The target is the tRNA-binding domain of the phenylalanine--tRNA ligase beta subunit from Campylobacter jejuni.

Target sequence: LKAPDKVVVGYVKEKIKHENSDKLSICQVDIGSETLQIVCGAANVDAGQFVAVATKGAIMPNGMEIKEAKLRGVDSCGMLCSSLELGFEKINEGIMLLDESIGKLELGRPLN

Starting minibinder: NKMTLKEKIKEAKDEAIDYAKENKGEEEATPEDHVYVFMHMYHDPIEEGMSNEELKEEIIEVLQ

The predicted pose of the binder on its target:
């Protein structure tokens, strides 16, 4: 299986809690060419993680298009993805955490 | 602490309403708005094998 187009390797540089939601975190995610602000509700998100980033325009396997939007007043410019959201088997709870098992963790590298 | 699908949908309702206002200028969230917000809140797909359309139908049922 392969991930959708526009899904790339990212690195979570910072994570803070969203002031207006108990579930949401505001993440600064480095994708090599830029750092994206992405709002994420996964309990396992934290700074220092390599993650799968669906960037603006990605079409998820379930048909959902990733876009730039406000989530509880905060701009979110992508989505951090679970393995199931990418069409893979469930690997872990929450967002998929990447390691060198997929090869070199080059930021911005497509996962397709 | 394992929430049911219906409980997760109800919890996401206020976020979906806010989403519709903030991004579309609308007072009510559509099922599509709710799904978008839900997926950002709950990254563990709600049940294995559920399609986006099946989630929309469950959201409509729960929120009626």
């Amino acid at each position: 299986l392969k991930a959708p187009d526009k899904v790339v390797v990212g690195y979570v540089k910072e994570k803070i809690k969203h002031e207006n939601s108990d579930k949401l975190s505001i993440c600064q995610v480095d994708i090599g060419s830029e750092t994206l602000q992405i709002v994420c509700g996964a309990a396992n998100v934290d700074a220092g993680q390599f993650v799968a980033v669906a960037t603006k325009g990605a079409i998820m396997p379930n048909g959902m298009e990733i876009k730039e939007a406000k989530l509880r007043g905060v701009d979110s410019c992508g989505m951090l993805c679970s393995s199931l959201e990418l069409g893979f088997e469930k690997i872990n709870e929450g967002i998929m955490l990447l390691d060198e098992s997929i090869g070199k963790l080059e930021l911005g590298r497509p996962l397709n | 602490n394992k929430m049911t699908l219906k409980e997760k949908i109800k919890e996401a309702k206020d976020e979906a309403i806010d989403y519709a206002k903030e991004n579309k200028g609308e007072e009510e969230a559509t099922p599509e708005d709710h799904v978008y917000v839900f997926m950002h809140m709950y990254h563990d797909p709600i049940e294995e094998g559920m399609s986006n359309e099946e989630l929309k139908e469950e959201i409509i049922e729960v929120l009626q």

Nothing here is measured; all structures and effects on binding are computed predictions.

D14→A/E15→F/E22→L, applied to helix 1, yields a binder predicted to be about equivalent to the start. F15 gives up a salt bridge to target R72 but packs against target S21, L24 and R72, while L22 loses hydrogen bonds to the target backbone at R72 and G73. Position 14 only grazes the target either way. New packing may offset the lost polar contacts. Only improvements are carried forward, so the start remains the reference.

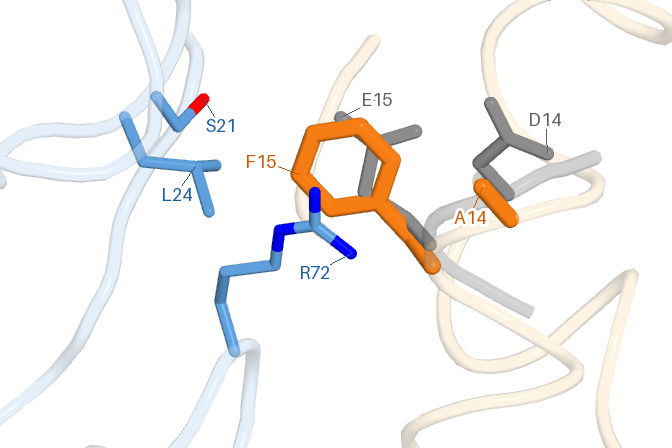
E15→F and D14→A near target S21, L24 and R72, with old side chains gray, new ones orange and target residues blue. Dashes in these pictures mark polar contacts in a single prediction; the text goes by what most predictions agree on, which may be fewer bonds.

The N1→G/I46→D mutant shows improved predicted binding and becomes the reference. Neither loop position holds a steady target contact before or after. Nearby, binder D44 gains a hydrogen bond to target S82 and packing against target L84, while helix 1 loses some contacts. The benefit seems indirect and cannot be assigned to either mutation.

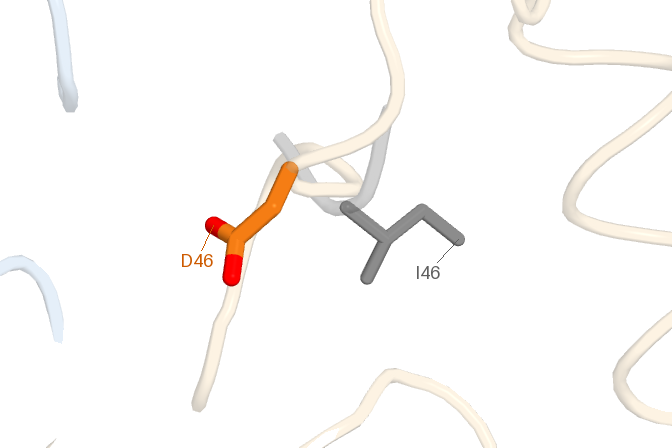
I46→D, with the old binder laid onto the new pose and no target residue close enough to draw.

In this binder, V37→L/N52→D sharply reduces predicted binding. In helix 2, the longer L37 settles against target L71. In helix 3, D52 keeps the hydrogen bond to target N62 but leaves target E85. Repulsion from that glutamate or crowding by the leucine could be responsible.

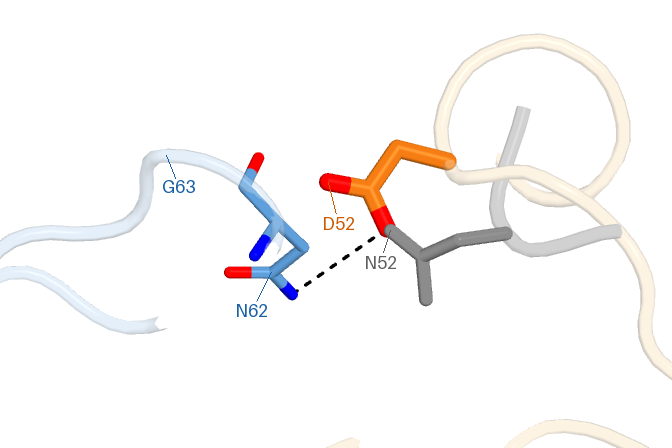
N52→D beside target N62 and G63, with the old binder laid onto the new pose.

If E22→N goes ahead, the reference is expected to be the better binder by far. Binder E22 rests against target K70 and hydrogen-bonds to the backbone of target G73, whereas N22 holds no lasting contact. The shorter side chain probably cannot span the gap to this target loop.

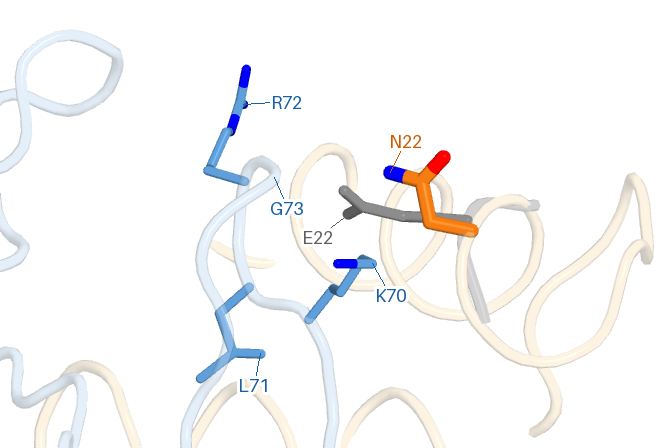
E22→N with target K70, L71, R72 and G73.

Summary for E22→D/H43→W/N52→S: a predicted setback. H43, in the binder loop after helix 2, sits among target A42, M79, E85 and I95, hydrogen-bonding to E85 and the backbone of target L80. W43 loses both bonds and lies against target N62 and E85, suggesting that it is too large for the pocket. D22 still bonds to target G73 and S52 to target N62, though either mutation may share the cost.

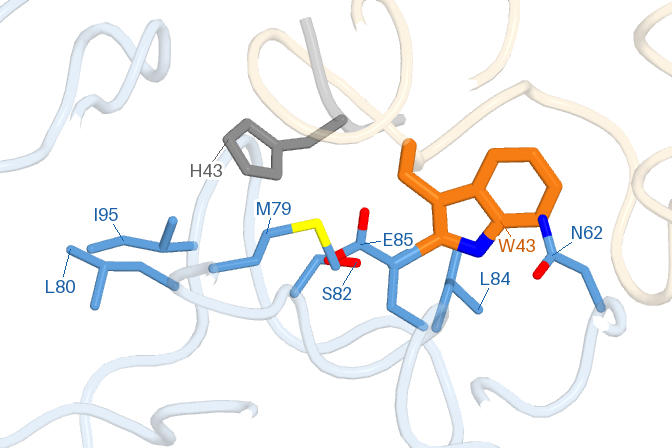
H43→W with target N62, M79, L80, E85 and I95.

M3→E/Y19→W, applied to the reference, yields a much looser binder in the prediction. Loop position 3 makes no steady target contact, and W19 in helix 1 covers target A69 and L71 as the tyrosine does. Binder E22 slips off target K70, but the contacts do not clearly explain so large a loss.

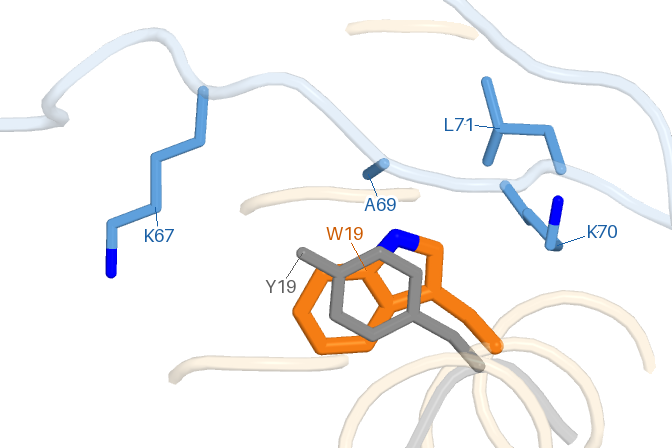
Y19→W with target K67, A69, K70 and L71.

The Y19→W/H40→A mutant shows greatly reduced predicted binding. A40 in helix 2 keeps the backbone hydrogen bond to target G41 but loses the histidine's packing against target L71 and M79. W19 also loses L71. Uncovering this hydrophobic patch is a plausible cost, although both mutants containing W19 fare badly, so alanine cannot take all the blame.

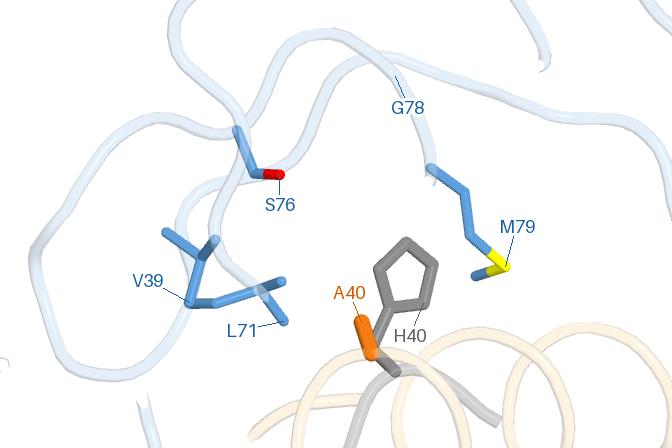
H40→A with target V39, L71, G78 and M79.

In this binder, E22→K reduces predicted binding. K22 still leans on target K70 but drops the hydrogen bond to the backbone of target G73, and it brings positive charge to an already basic loop. The retained packing may be why lysine costs less than asparagine.

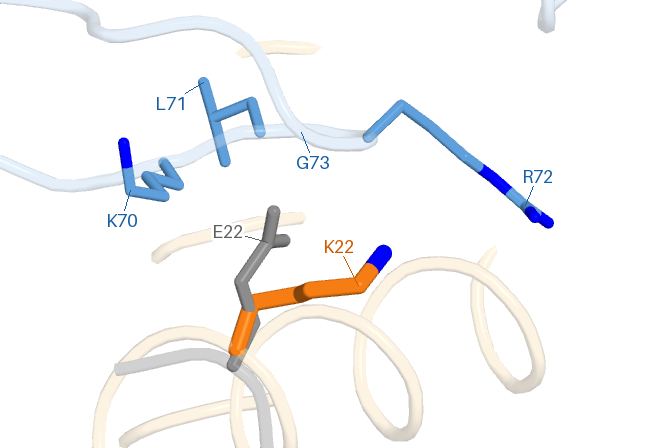
E22→K with target K70, L71, R72 and G73.

If E22→N/D44→N goes ahead, the reference is predicted to remain much the better binder. N44, in the binder loop, keeps its contacts with target S82 and L84 and removes a like-charge pairing with target E85. N22 only brushes target K70 and G73. Since E22→N alone is very costly, it probably accounts for the loss.

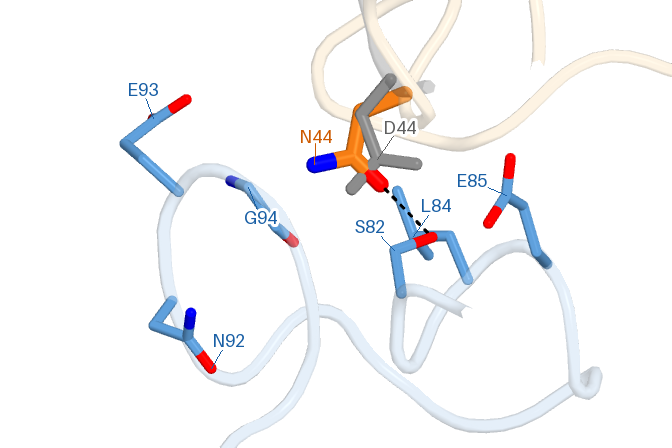
D44→N with target S82, L84, E85 and E93.

Summary for E22→L/H43→R: a large predicted setback. R43 forms a salt bridge with target E85 and still bonds to the backbone of target L80, but gives up packing against target A42, M79 and I95. L22 is left almost out of contact. The new charge pair apparently cannot repay the losses at the two sites.

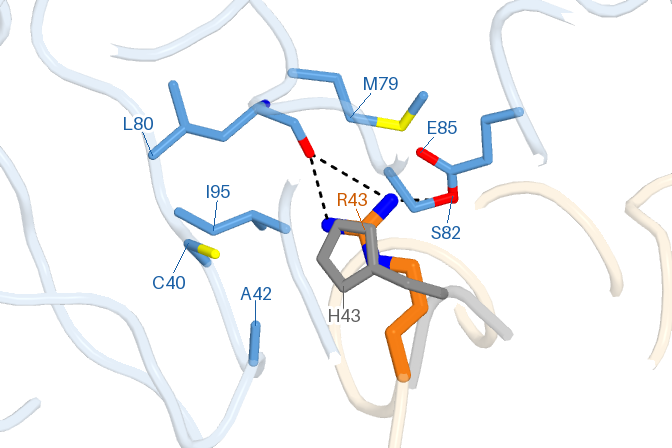
H43→R with target A42, M79, L80, E85 and I95.

H43→F, applied alone, yields a binder modelled as looser. F43 touches target A42, G94 and I95, but its ring has no nitrogen to hydrogen-bond with target L80 or E85. Together with the tryptophan and arginine mutants, this suggests that the pocket prefers a ring both compact and polar.

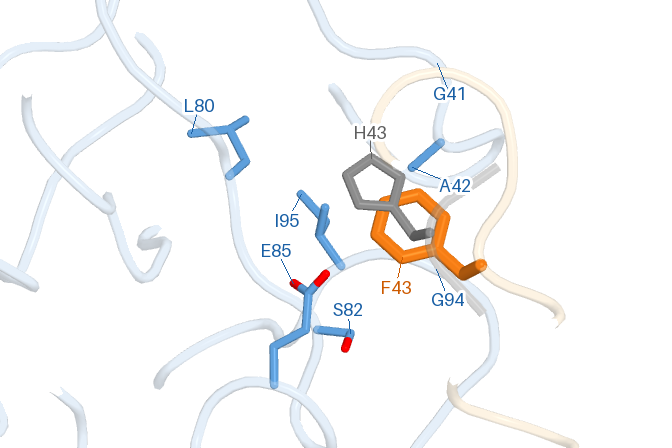
H43→F with target A42, L80, E85, G94 and I95.

The Y36→L mutant shows reduced computed binding. From helix 2, Y36 lies across target M64, I66 and K67 and hydrogen-bonds to the K67 backbone. L36 reaches only M64. Hydrophobicity alone seems a poor substitute for the broad ring and its hydroxyl.

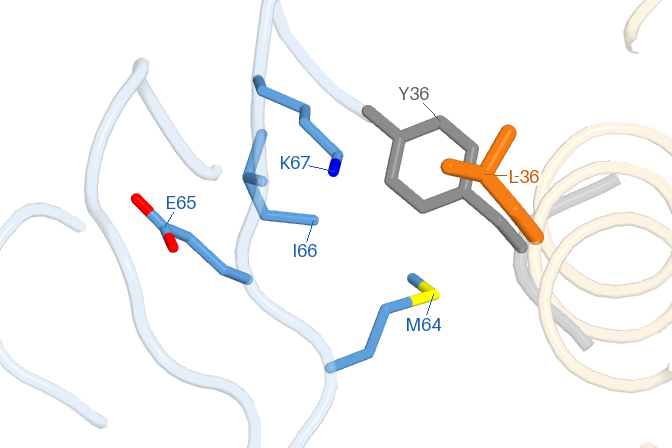
Y36→L with target M64, E65, I66 and K67.

In this binder, Y42→V reduces predicted binding. At the end of helix 2, Y42 rests against target K23, a contact the short, branched valine does not hold. Binder D44 also lets go of target S82 and L84, so the effect may extend into the adjoining loop.

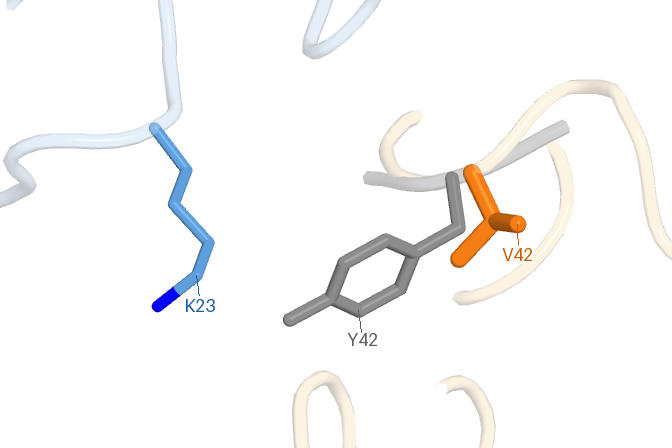
Y42→V beside target K23.

If Y42→D goes ahead, the reference is expected to stay the better binder. Despite its complementary charge, D42 only skims target K23, and it also comes near the acidic target E85. As with valine, binder D44 loses its contacts. Reach appears to matter more than charge at position 42.

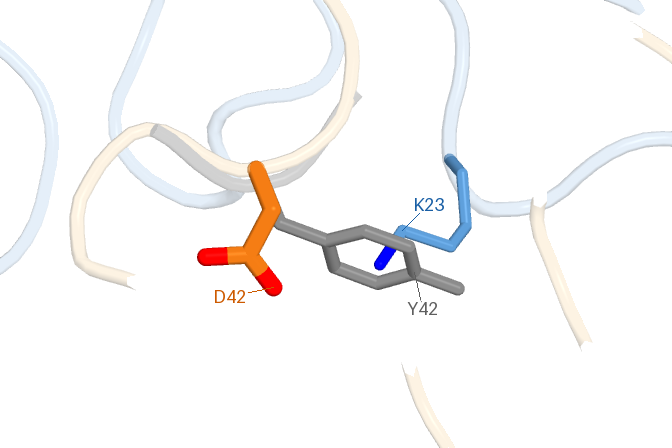
Y42→D beside target K23.

Summary for E15→V: a predicted improvement, and the new reference. V15 in helix 1 keeps packing against target R72 without the salt bridge. Binder D18 takes over that bridge, and binder E22 gains packing and a backbone hydrogen bond at R72 while leaving target K70. A small nonpolar neighbor may let the arginine settle against these other acids.

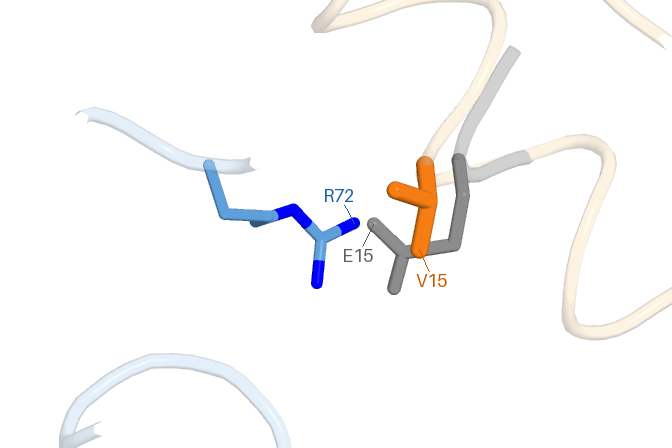
E15→V beside target R72.

E11→D/E27→P, applied to this reference, yields a binder predicted to be looser. D11 in helix 1 turns a glancing contact with target K23 into a salt bridge, but binder N52 and K56 lose hydrogen bonds to target N62. Position 27 has no steady target contact either way. Proline may strain that binder loop, though its effect is not isolated.

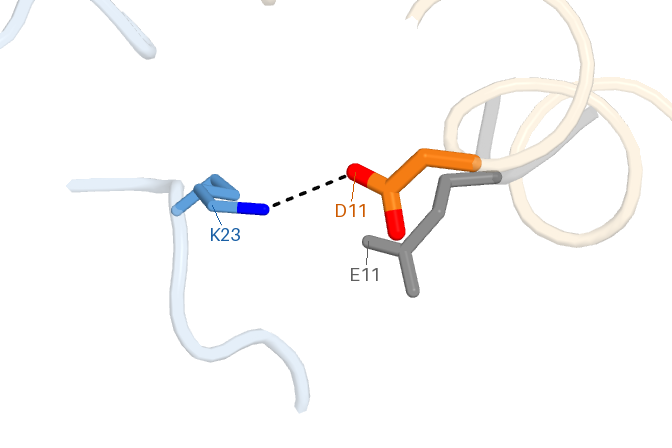
E11→D beside target K23.

The E11→D/H40→Q/N52→V mutant shows improved predicted binding and becomes the reference. D11 again forms the salt bridge with target K23. Q40 preserves the backbone bond to target G41 and the packing against target L71 and M79, losing a hydrogen bond to target G78. V52 bonds backbone to backbone with target N62 and lies along target N62, G63 and M64. The added packing and salt bridge may both help, but no single mutation can be credited.

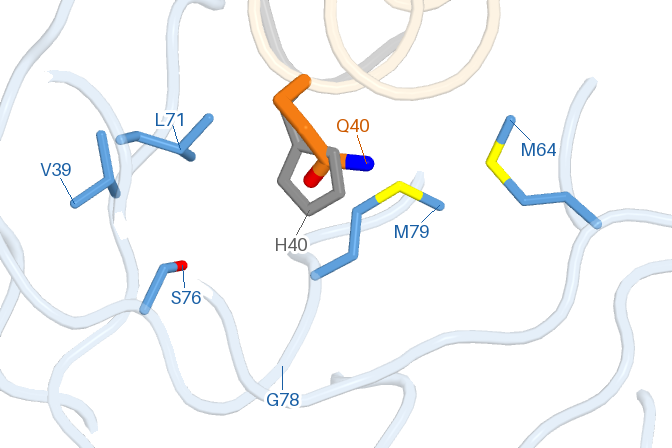
H40→Q with target V39, L71, G78 and M79.

In this binder, D44→Y/E47→D greatly reduces predicted binding. Both sit in the loop after helix 2. Y44 lies against target L84 and E85 but loses the hydrogen bond to target S82. The shorter D47 loses the salt bridge and packing that E47 makes with target K90. Either loss could contribute, and neither mutation is kept.

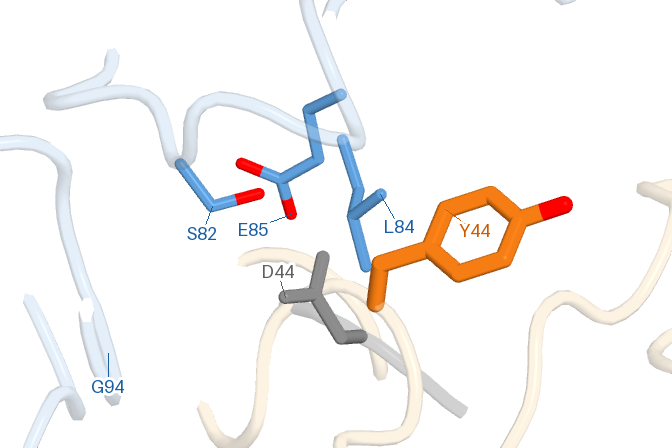
D44→Y with target S82, L84, E85 and G94.

The best design overall carries N1→G/E11→D/E15→V/H40→Q/I46→D/N52→V. It is predicted to bind far better than the start, with a confidently modelled interface.

Final sequence: GKMTLKEKIKDAKDVAIDYAKENKGEEEATPEDHVYVFMQMYHDPDEEGMSVEELKEEIIEVLQ

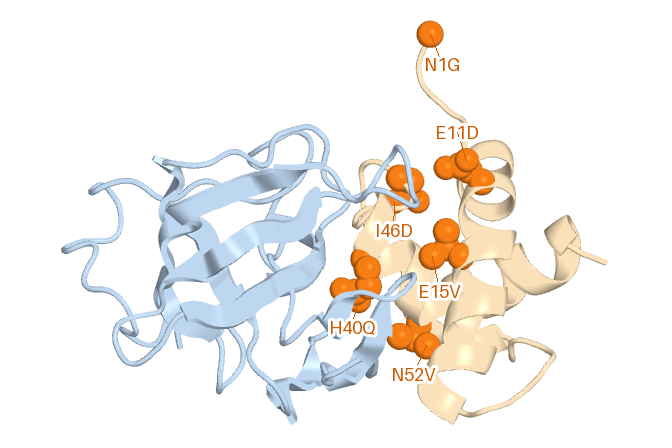
The final complex, with the target pale blue, the binder pale orange and side chains that differ from the start as orange spheres.

The predictions favor a binder that keeps E22, Y36, Y42 and H43, the positions where single substitutions cost modelled binding. Position 22 does best with a long acid reaching the target backbone at R72 and G73, although leucine is tolerated in one combination. Tyrosines suit position 36, against target M64 and K67, and position 42, beside target K23. Position 43 favors histidine, which both fills its pocket and hydrogen-bonds within it. Valine is preferred to glutamate at position 15, leaving binder D18 to pair with target R72.

On the weaker evidence of combined mutations, the predictions also favor glutamine or histidine at 40 to cover target L71 and M79, valine at 52, and binder D11, D44 and E47 facing target K23, S82 and K90 respectively. They disfavor asparagine or lysine at 22, smaller side chains at 36 and 42, and larger ones at 43. Combinations containing W19, L37 with D52, or Y44 with D47 are also best avoided, and a new salt bridge is no guarantee of better predicted binding.